# Reading side-chain changes in a minibinder against a bacterial CBS domain protein

The starting design was a helical minibinder of 92 residues, modelled against a bacterial CBS domain-containing protein. All structures and binding changes described here were computed, not observed in an experiment.

Target sequence: MKTVNDVMQHKLRGGASAEVFSIAPIASVYEAIEMMSDCHVGALPVMIDDKLVGIVSERDYARKVILKDKSSKQTRVSEIMTREVVTVTARDRVADCVDLMTNHHIRHLVVVEEGVVTGMLSLRDLFNEIIDEQSETIGQLEGYIRGGQ

Starting design: HETLEEFEAELGPKIKKLLKLAKREYKKYGMNQPLDPPEFEALLEKMAEEMAKEVMASDDEDLKELVQDPFFFEVLRIMVEVFQEEAAAQAQ

Backbone model:
Amino acid sequence: MKTVNDVMQHKLRGGASAEVFSIAPIASVYEAIEMMSDCHVGALPVMIDDKLVGIVSERDYARKVILKDKSSKQTRVSEIMTREVVTVTARDRVADCVDLMTNHHIRHLVVVEEGVVTGMLSLRDLFNEIIDEQSETIGQLEGYIRGGQ
Amino acid sequence: HETLEEFEAELGPKIKKLLKLAKREYKKYGMNQPLDPPEFEALLEKMAEEMAKEVMASDDEDLKELVQDPFFFEVLRIMVEVFQEEAAAQAQ
């Protein structure tokens, strides 16, 4: 059974930063998309000091700015962010996180431990963990079959 | 819930040009039912590649900028999701 902790540890082994990048609601969307691009993430927690107030994603940008032909420099994060943030903990199961994303029609979750934002999860992160588990299983079966020859 | 007509009504002018291209490209695949996630991603990758080739060969500087945007793939994903919802509604 894979958990959020397993995914987060795998991401760290893969070179992801342990630092949690966030953006202020008064920041421009331009700053947010620049940070997403530089950090290779599809979403950012929106925070005032240490308080989580929203989430802004590449989908928010695409749908509410690009598709509307608006200026990212003249649009604030607060104007496009999602205020109802779905959160999980390190102990939650990957399968339950996929269900949450499906049921809420979202592709990102914020990881919170004792009121503190500790990370982000993407649907891609979850599928990569599932795919890696399946690849390891296939490799073990292939090794067993070939070894018996 | 969101029809293609409703979606198109809220689009800016240069995005409407992109929508026309995406719709034409999507029709080449003749999809009448939802794809599973890996198949959907493969469709998006193929569409993005073919659309970018056509746009980059054109004189349309606005479309060239759009297809080179790092978030172009997400824009295309939204469009294809709308196409699939429209097709599913018509097939019931």
């Amino acid at each position: 059974m894979k958990t959020v902790n397993d995914v987060m540890q795998h991401k760290l082994r893969g070179g992801a930063s342990a630092e949690v990048f966030s953006i202020a609601p008064i920041a421009s969307v331009y700053e947010a998309i620049e940070m997403m691009s530089d950090c290779h993430v599809g979403a950012l927690p929106v925070m005032i000091d240490d308080k989580l107030v929203g989430i802004v994603s590449e989908r928010d940008y695409a749908r509410k700015v690009i598709l509307k032909d608006k200026s990212s420099k003249q649009t604030r994060v607060s104007e496009i962010m999602t205020r109802e943030v779905v959160t999980v903990t390190a102990r939650d199961r990957v399968a339950d996180c996929v269900d949450l994303m499906t049921n809420h029609h979202i592709r990102h979750l914020v990881v919170v431990e004792e009121g503190v934002v500790t990370g982000m999860l993407s649907l891609r992160d979850l599928f990569n963990e599932i795919i890696d588990e399946q690849s390891e299983t296939i490799g073990q079966l292939e090794g067993y079959i070939r070894g018996g020859q | 819930h969101e029809t293609l007509e409703e979606f198109e009504a809220e689009l800016g002018p240069k995005i409407k040009k992109l929508l026309k291209l995406a719709k034409r490209e999507y029709k080449k695949y003749g999809m009448n039912q939802p794809l599973d996630p890996p198949e959907f991603e493969a469709l998006l990758e193929k569409m993005a590649e073919e659309m970018a080739k056509e746009v980059m060969a054109s004189d349309d500087e606005d479309l060239k900028e759009l297809v080179q945007d790092p978030f172009f793939f997400e824009v295309l994903r939204i469009m294809v999701e709308v196409f699939q919802e429209e097709a599913a509604a018509q097939a019931q």

The binder's fifth helix lay against a helical face of the target. From that helix, Phe71 packed against the target's Ile33, Glu58 and Tyr61, while Val75 and Ile78 together covered Ala62, Ile66 and Leu67. The binder's Glu74 formed salt bridges with the target's Arg59 and Arg107, and its Glu81 also paired with Arg59.

Nearer the binder's N-terminus, Phe7, Leu11 and Ile15 gathered around the target's Leu67, and Gly12 made a backbone hydrogen bond to it. The binder's Glu2, Glu10 and Lys14 paired with the target's Arg63, Lys68 and Asp69, respectively. Each design below was made from the running best and compared with it.

## 1. Position 7

With arginine in place of the binder's Phe7, predicted binding was poorer. The phenylalanine, in the first helix, had packed against the target's Leu67, and the variant could not be placed reliably on the target. A charged side chain was probably a poor cover for that leucine, especially with the target's positive Arg63 nearby.

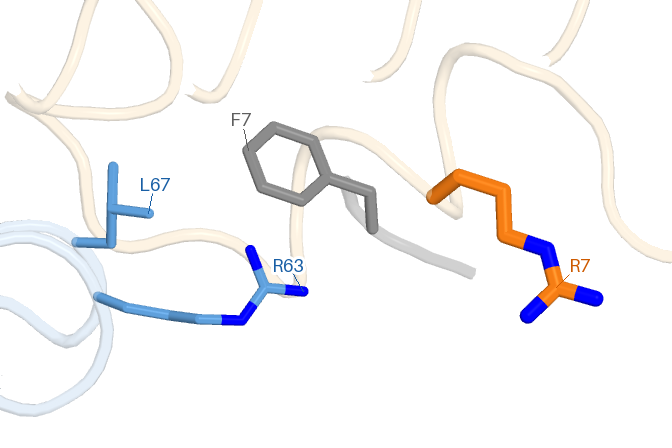
Arginine in place of Phe7, overlaid on the earlier pose near the target's Arg63 and Leu67, with the old side chain gray, the new one orange and target residues blue. The close-ups each come from a single predicted structure, whose polar contacts are dashed; only those that persist from model to model count as bonds in the text.

## 2. Position 29

Leucine in place of the binder's Tyr29 was worth a look, and it left predicted binding about where it was. Neither side chain made lasting contact with the target from this spot in the second helix, which may explain the indifference. Tyrosine stayed.

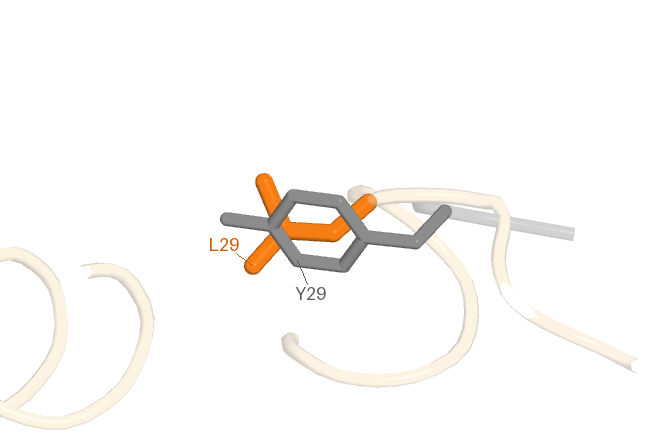
Leucine in place of Tyr29, with the old binder overlaid on the new pose and no target residue close enough to draw.

## 3. Position 10

Tyrosine in place of the binder's Glu10 was predicted to be detrimental relative to the running best. The first-helix glutamate had both rested against the target's Lys68 and formed a salt bridge with it. The variant had no dependable binding pose, plausibly because a neutral ring could not replace that charge pairing.

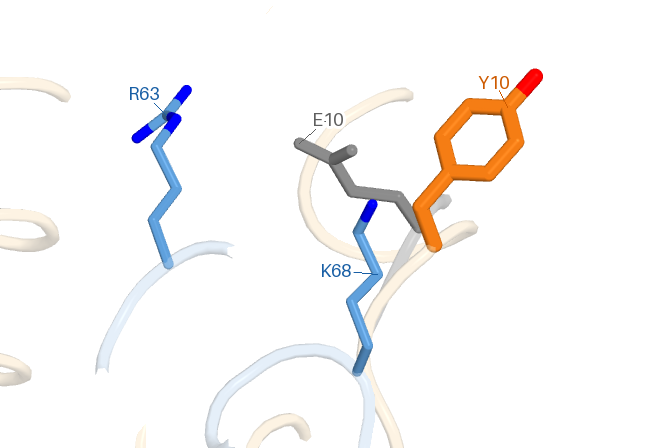
Tyrosine in place of Glu10, overlaid on the earlier pose beside the target's Arg63 and Lys68.

## 4. Position 81

When aspartate was put in place of the binder's Glu81, modelled binding was weaker. Glutamate had reached from the fifth helix to the target's Arg59, whereas the variant's placement was uncertain. Aspartate keeps the charge but is one methylene shorter and less suited to helices, so charge alone seemed insufficient.

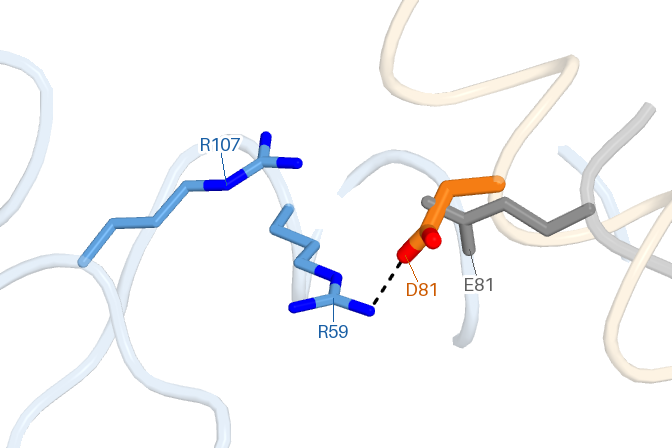
Aspartate in place of Glu81, with the target's Arg59 and Arg107.

## 5. Positions 7 and 79

Lysine in place of the binder's Phe7, with glutamine in place of Met79, merited a look and impaired predicted binding. Phe7 had packed on the target's Leu67, which Met79, in the fifth helix, only grazed. No reliable pose emerged. Both substitutions made hydrophobic positions polar, and although the lysine echoed the arginine of design 1, neither could be blamed alone.

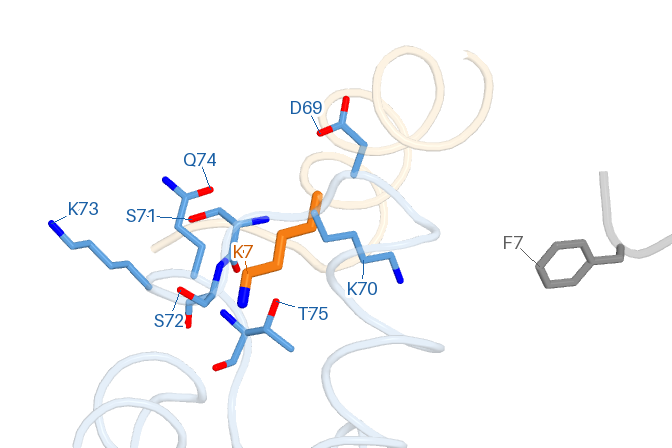
Lysine in place of Phe7, overlaid on the earlier pose, with the target's stretch from Asp69 to Thr75.

## 6. Positions 11 and 79

Phenylalanine in place of the binder's Leu11, together with valine in place of Met79, was likely detrimental to binding, according to the model. Leu11 had packed against the target's Leu67 from a loop, and the variant lacked a trustworthy pose. Both new residues were hydrophobic, which suggested that shape mattered too: the ring may have crowded the site, or the shorter valine may have left a gap.

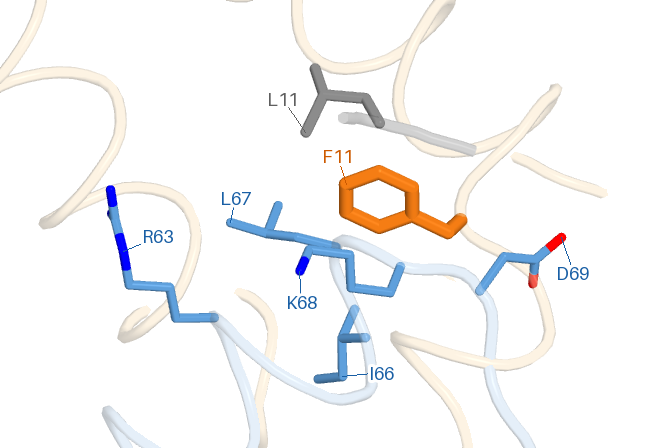
Phenylalanine in place of Leu11, overlaid on the earlier pose near the target's Arg63, Ile66, Leu67, Lys68 and Asp69.

## 7. Position 42

With lysine in place of the binder's Ala42, binding was expected to be comparable. This third-helix position had no persistent target contact before or after, so the added charge apparently found nothing to attract or repel. The starting design remained the running best.

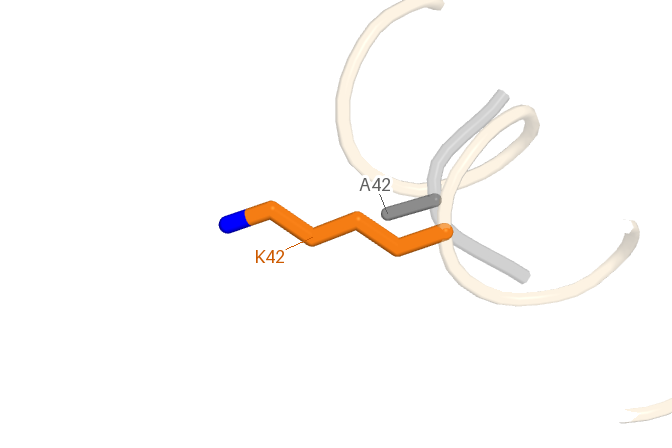
Lysine in place of Ala42, with no target residue near enough to show.

## 8. Position 37

Threonine in place of the binder's Pro37 was worth a look, and it improved predicted binding. The loop proline had only brushed the target's Phe127, and threonine made no steady contact at all. The gains appeared next door, where the binder's Asp36 now packed on the target's Arg107 and Leu123, and its Pro38 on Phe127.

Proline restricts the backbone, so removing it may have let the loop settle against the target. This design became the running best.

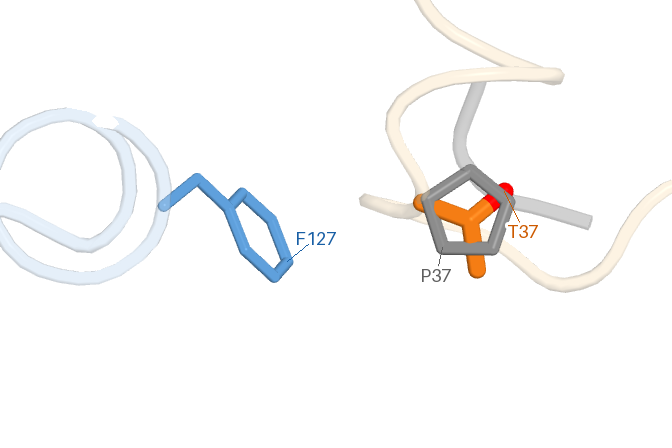
Threonine in place of Pro37, with the target's Phe127.

## 9. Position 81

Tryptophan in place of the binder's Glu81 was predicted to be strongly detrimental. A bulky, neutral ring could not form glutamate's salt bridge with the target's Arg59, and the model found no convincing pose. Together with design 4, this suggested that the position needed both negative charge and sufficient reach.

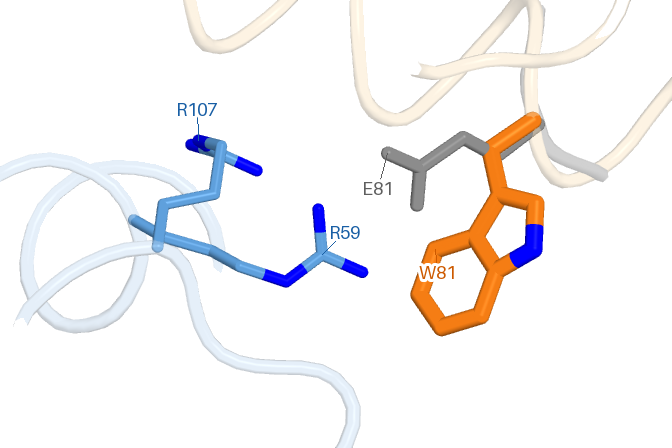
Tryptophan in place of Glu81, overlaid on the earlier pose beside the target's Arg59 and Arg107.

## 10. Position 2

When aspartate stood in place of the binder's Glu2, computed binding was poorer. From the N-terminal loop, glutamate had formed a salt bridge with the target's Arg63, but aspartate held no lasting contact. The shorter acid probably fell short of its partner, and glutamate was retained.

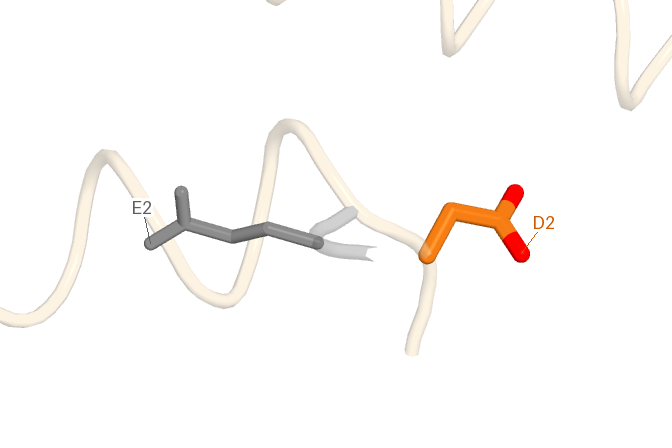
Aspartate in place of Glu2, with the old binder overlaid on the new pose and no target residue within drawing range.

## 11. Positions 12 and 15

Aspartate in place of the binder's Gly12, with asparagine in place of Ile15, deserved a look and strengthened predicted binding. In the running best, Gly12 no longer held a steady contact, and Ile15, in the second helix, only skimmed the target's Ile66 and Leu67. Asn15 hydrogen-bonded to the backbone of Ile66 and packed on Leu67, which the binder's Val75 now reached too.

Asp12 rested against the target's Asp69 despite their like charges. An amide satisfying a backbone group was an appealing explanation for the gain, but the substitutions were not tested separately. Both were carried forward.

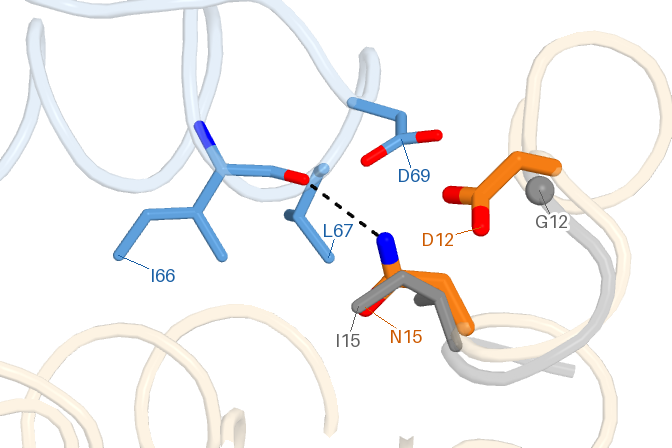
Asparagine in place of Ile15 and aspartate in place of Gly12, with the target's Ile66, Leu67 and Asp69.

## 12. Position 71

Glycine in place of the binder's Phe71 was predicted to be highly beneficial relative to the running best. The fifth-helix ring had packed on the target's Ile33, Glu58 and Tyr61, whereas glycine only lightly touched Tyr61, Ala62 and Ile66. However, the binder's Pro70 now packed on Ile33, its Asp69 packed on Tyr61, and its Asp36 formed a salt bridge with the target's Arg107.

Despite its own contacts, the ring may have acted as a wedge that held its neighbours off the surface. The glycine design became the running best.

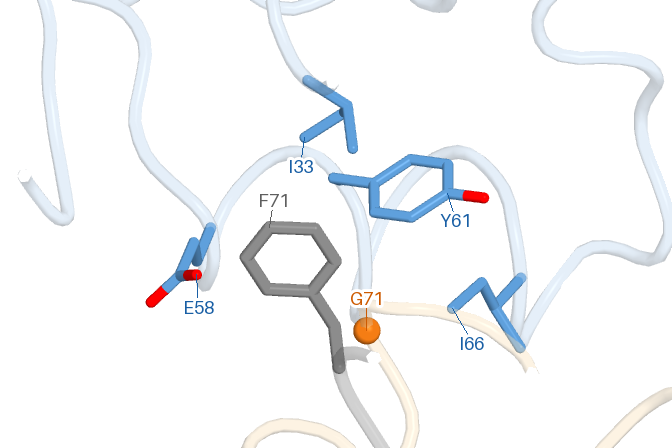
Glycine in place of Phe71, with the target's Ile33, Glu58, Tyr61 and Ile66.

## 13. Position 12

With serine in place of the binder's Asp12, predicted binding was much the same. Serine exchanged the like-charge contact with the target's Asp69 for a hydrogen bond. That looked tidier chemically, yet brought no clear gain, suggesting that this loop position accepted either small polar residue. Aspartate stayed.

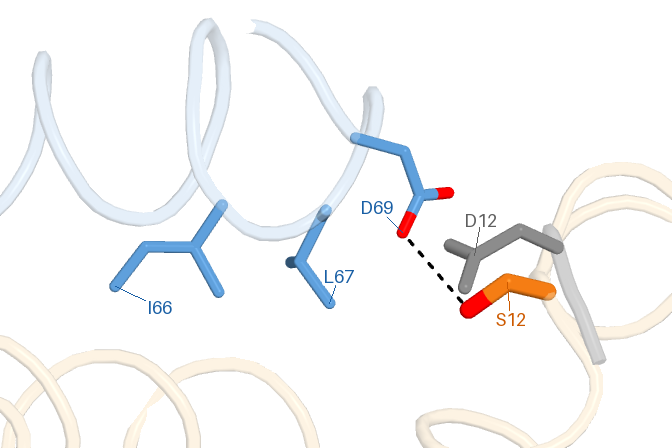
Serine in place of Asp12, with the target's Ile66, Leu67 and Asp69.

## 14. Positions 15 and 69

Methionine in place of the binder's Asn15, with glutamate in place of its Asp69, was worth a look and impaired modelled binding. Methionine packed on the target's Ile66 and Leu67 but could not make asparagine's backbone hydrogen bond. Glutamate kept the loop's hydrogen bond to the target's Tyr61 but lost the packing against it.

Elsewhere, the binder's Pro38 gained contact with the target's Ile131, while Leu11, Asp12 and Asp36 lost their packing on the target's Leu67, Asp69 and Arg107, respectively. Either longer side chain might have unsettled the fit, and neither was kept.

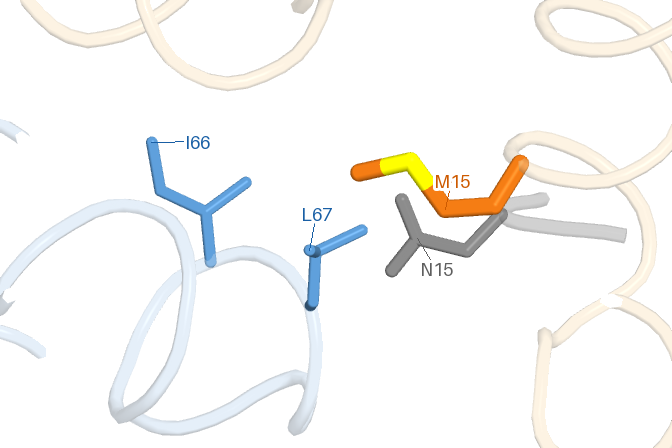
Methionine in place of Asn15, with the target's Ile66 and Leu67.

## 15. Position 41

Aspartate in place of the binder's Glu41 was likely neutral for binding, by prediction. Both acids formed a salt bridge from the third helix to the target's Arg124. Unlike at position 2, the partner was apparently still within reach of the shorter side chain. The running best was unchanged.

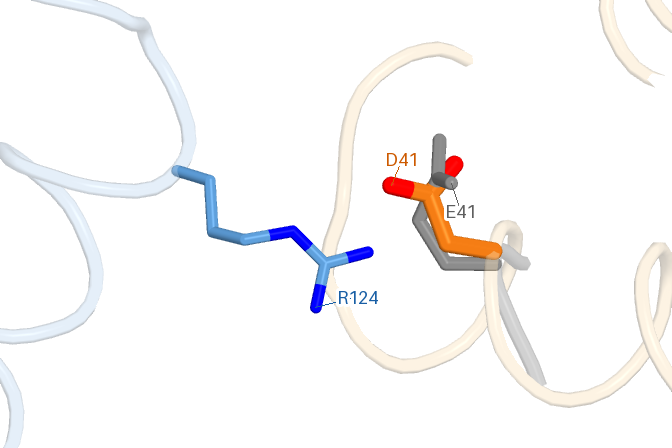
Aspartate in place of Glu41, with the target's Arg124.

## 16. Position 79

With arginine in place of the binder's Met79, binding was predicted to be far poorer. Both residues merely grazed the target's Leu67, so the contacts did not explain the drop. Methionine may have supported the binder's own hydrophobic packing, a role that would also fit the setbacks in designs 5 and 6, though those carried other substitutions.

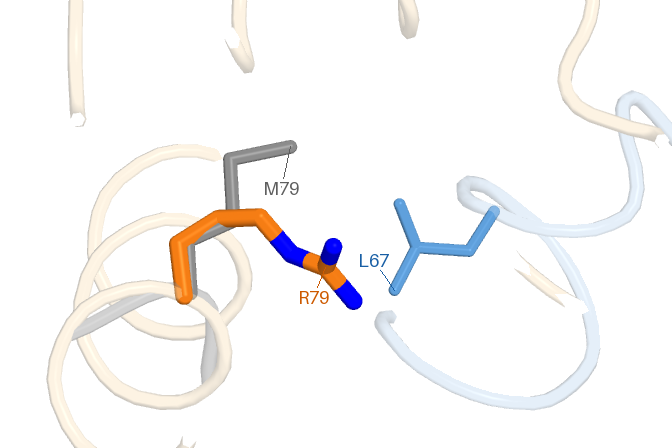
Arginine in place of Met79, with the target's Leu67.

## The resulting binder

The best overall was design 12, which carried Asp12, Asn15, Thr37 and Gly71. It had a confidently modelled interface and was predicted to bind far better than the starting design.

Final sequence: HETLEEFEAELDPKNKKLLKLAKREYKKYGMNQPLDTPEFEALLEKMAEEMAKEVMASDDEDLKELVQDPGFFEVLRIMVEVFQEEAAAQAQ

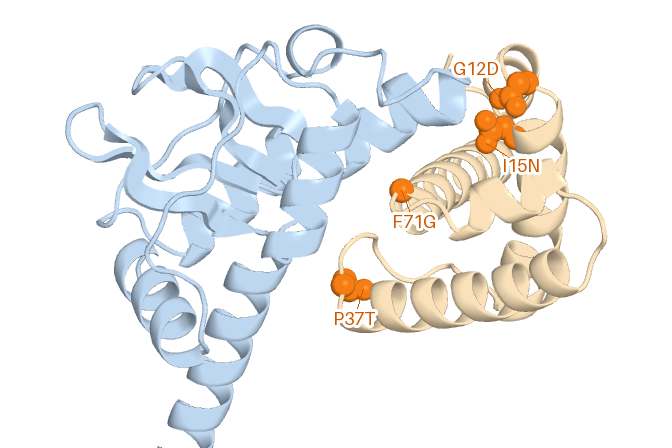
The whole final complex, with the target pale blue, the binder pale orange and side chains that differ from the start as orange spheres.

## What this target wants from a binder

The predictions favored hydrophobic cover over the target's Ala62, Ile66 and Leu67, supplied by the binder's Phe7, Leu11, Val75 and Ile78. Beside these, an asparagine at binder position 15 offered a hydrogen bond to the target's backbone, and position 12 accepted aspartate or serine.

Around that patch, they favored complementary charges. The binder's Glu74 and Glu81 met the target's Arg59, Glu74 and Asp36 met Arg107, and Glu10 met Lys68, while the binder's Lys14 paired with the target's Asp69. Glutamate was preferred to aspartate at binder positions 81 and 2, although the bridge from Glu2 was not a steady part of the final interface. Either acid served at position 41, opposite the target's Arg124.

The predictions also favored room to settle: glycine at binder position 71, with its neighbours Asp69 and Pro70 against the target's Tyr61 and Ile33, and threonine over proline at 37. They disfavored positive charge at binder positions 7 and 79, aromatic rings in place of the salt-bridging Glu10 and Glu81, and the bulk of phenylalanine at 71.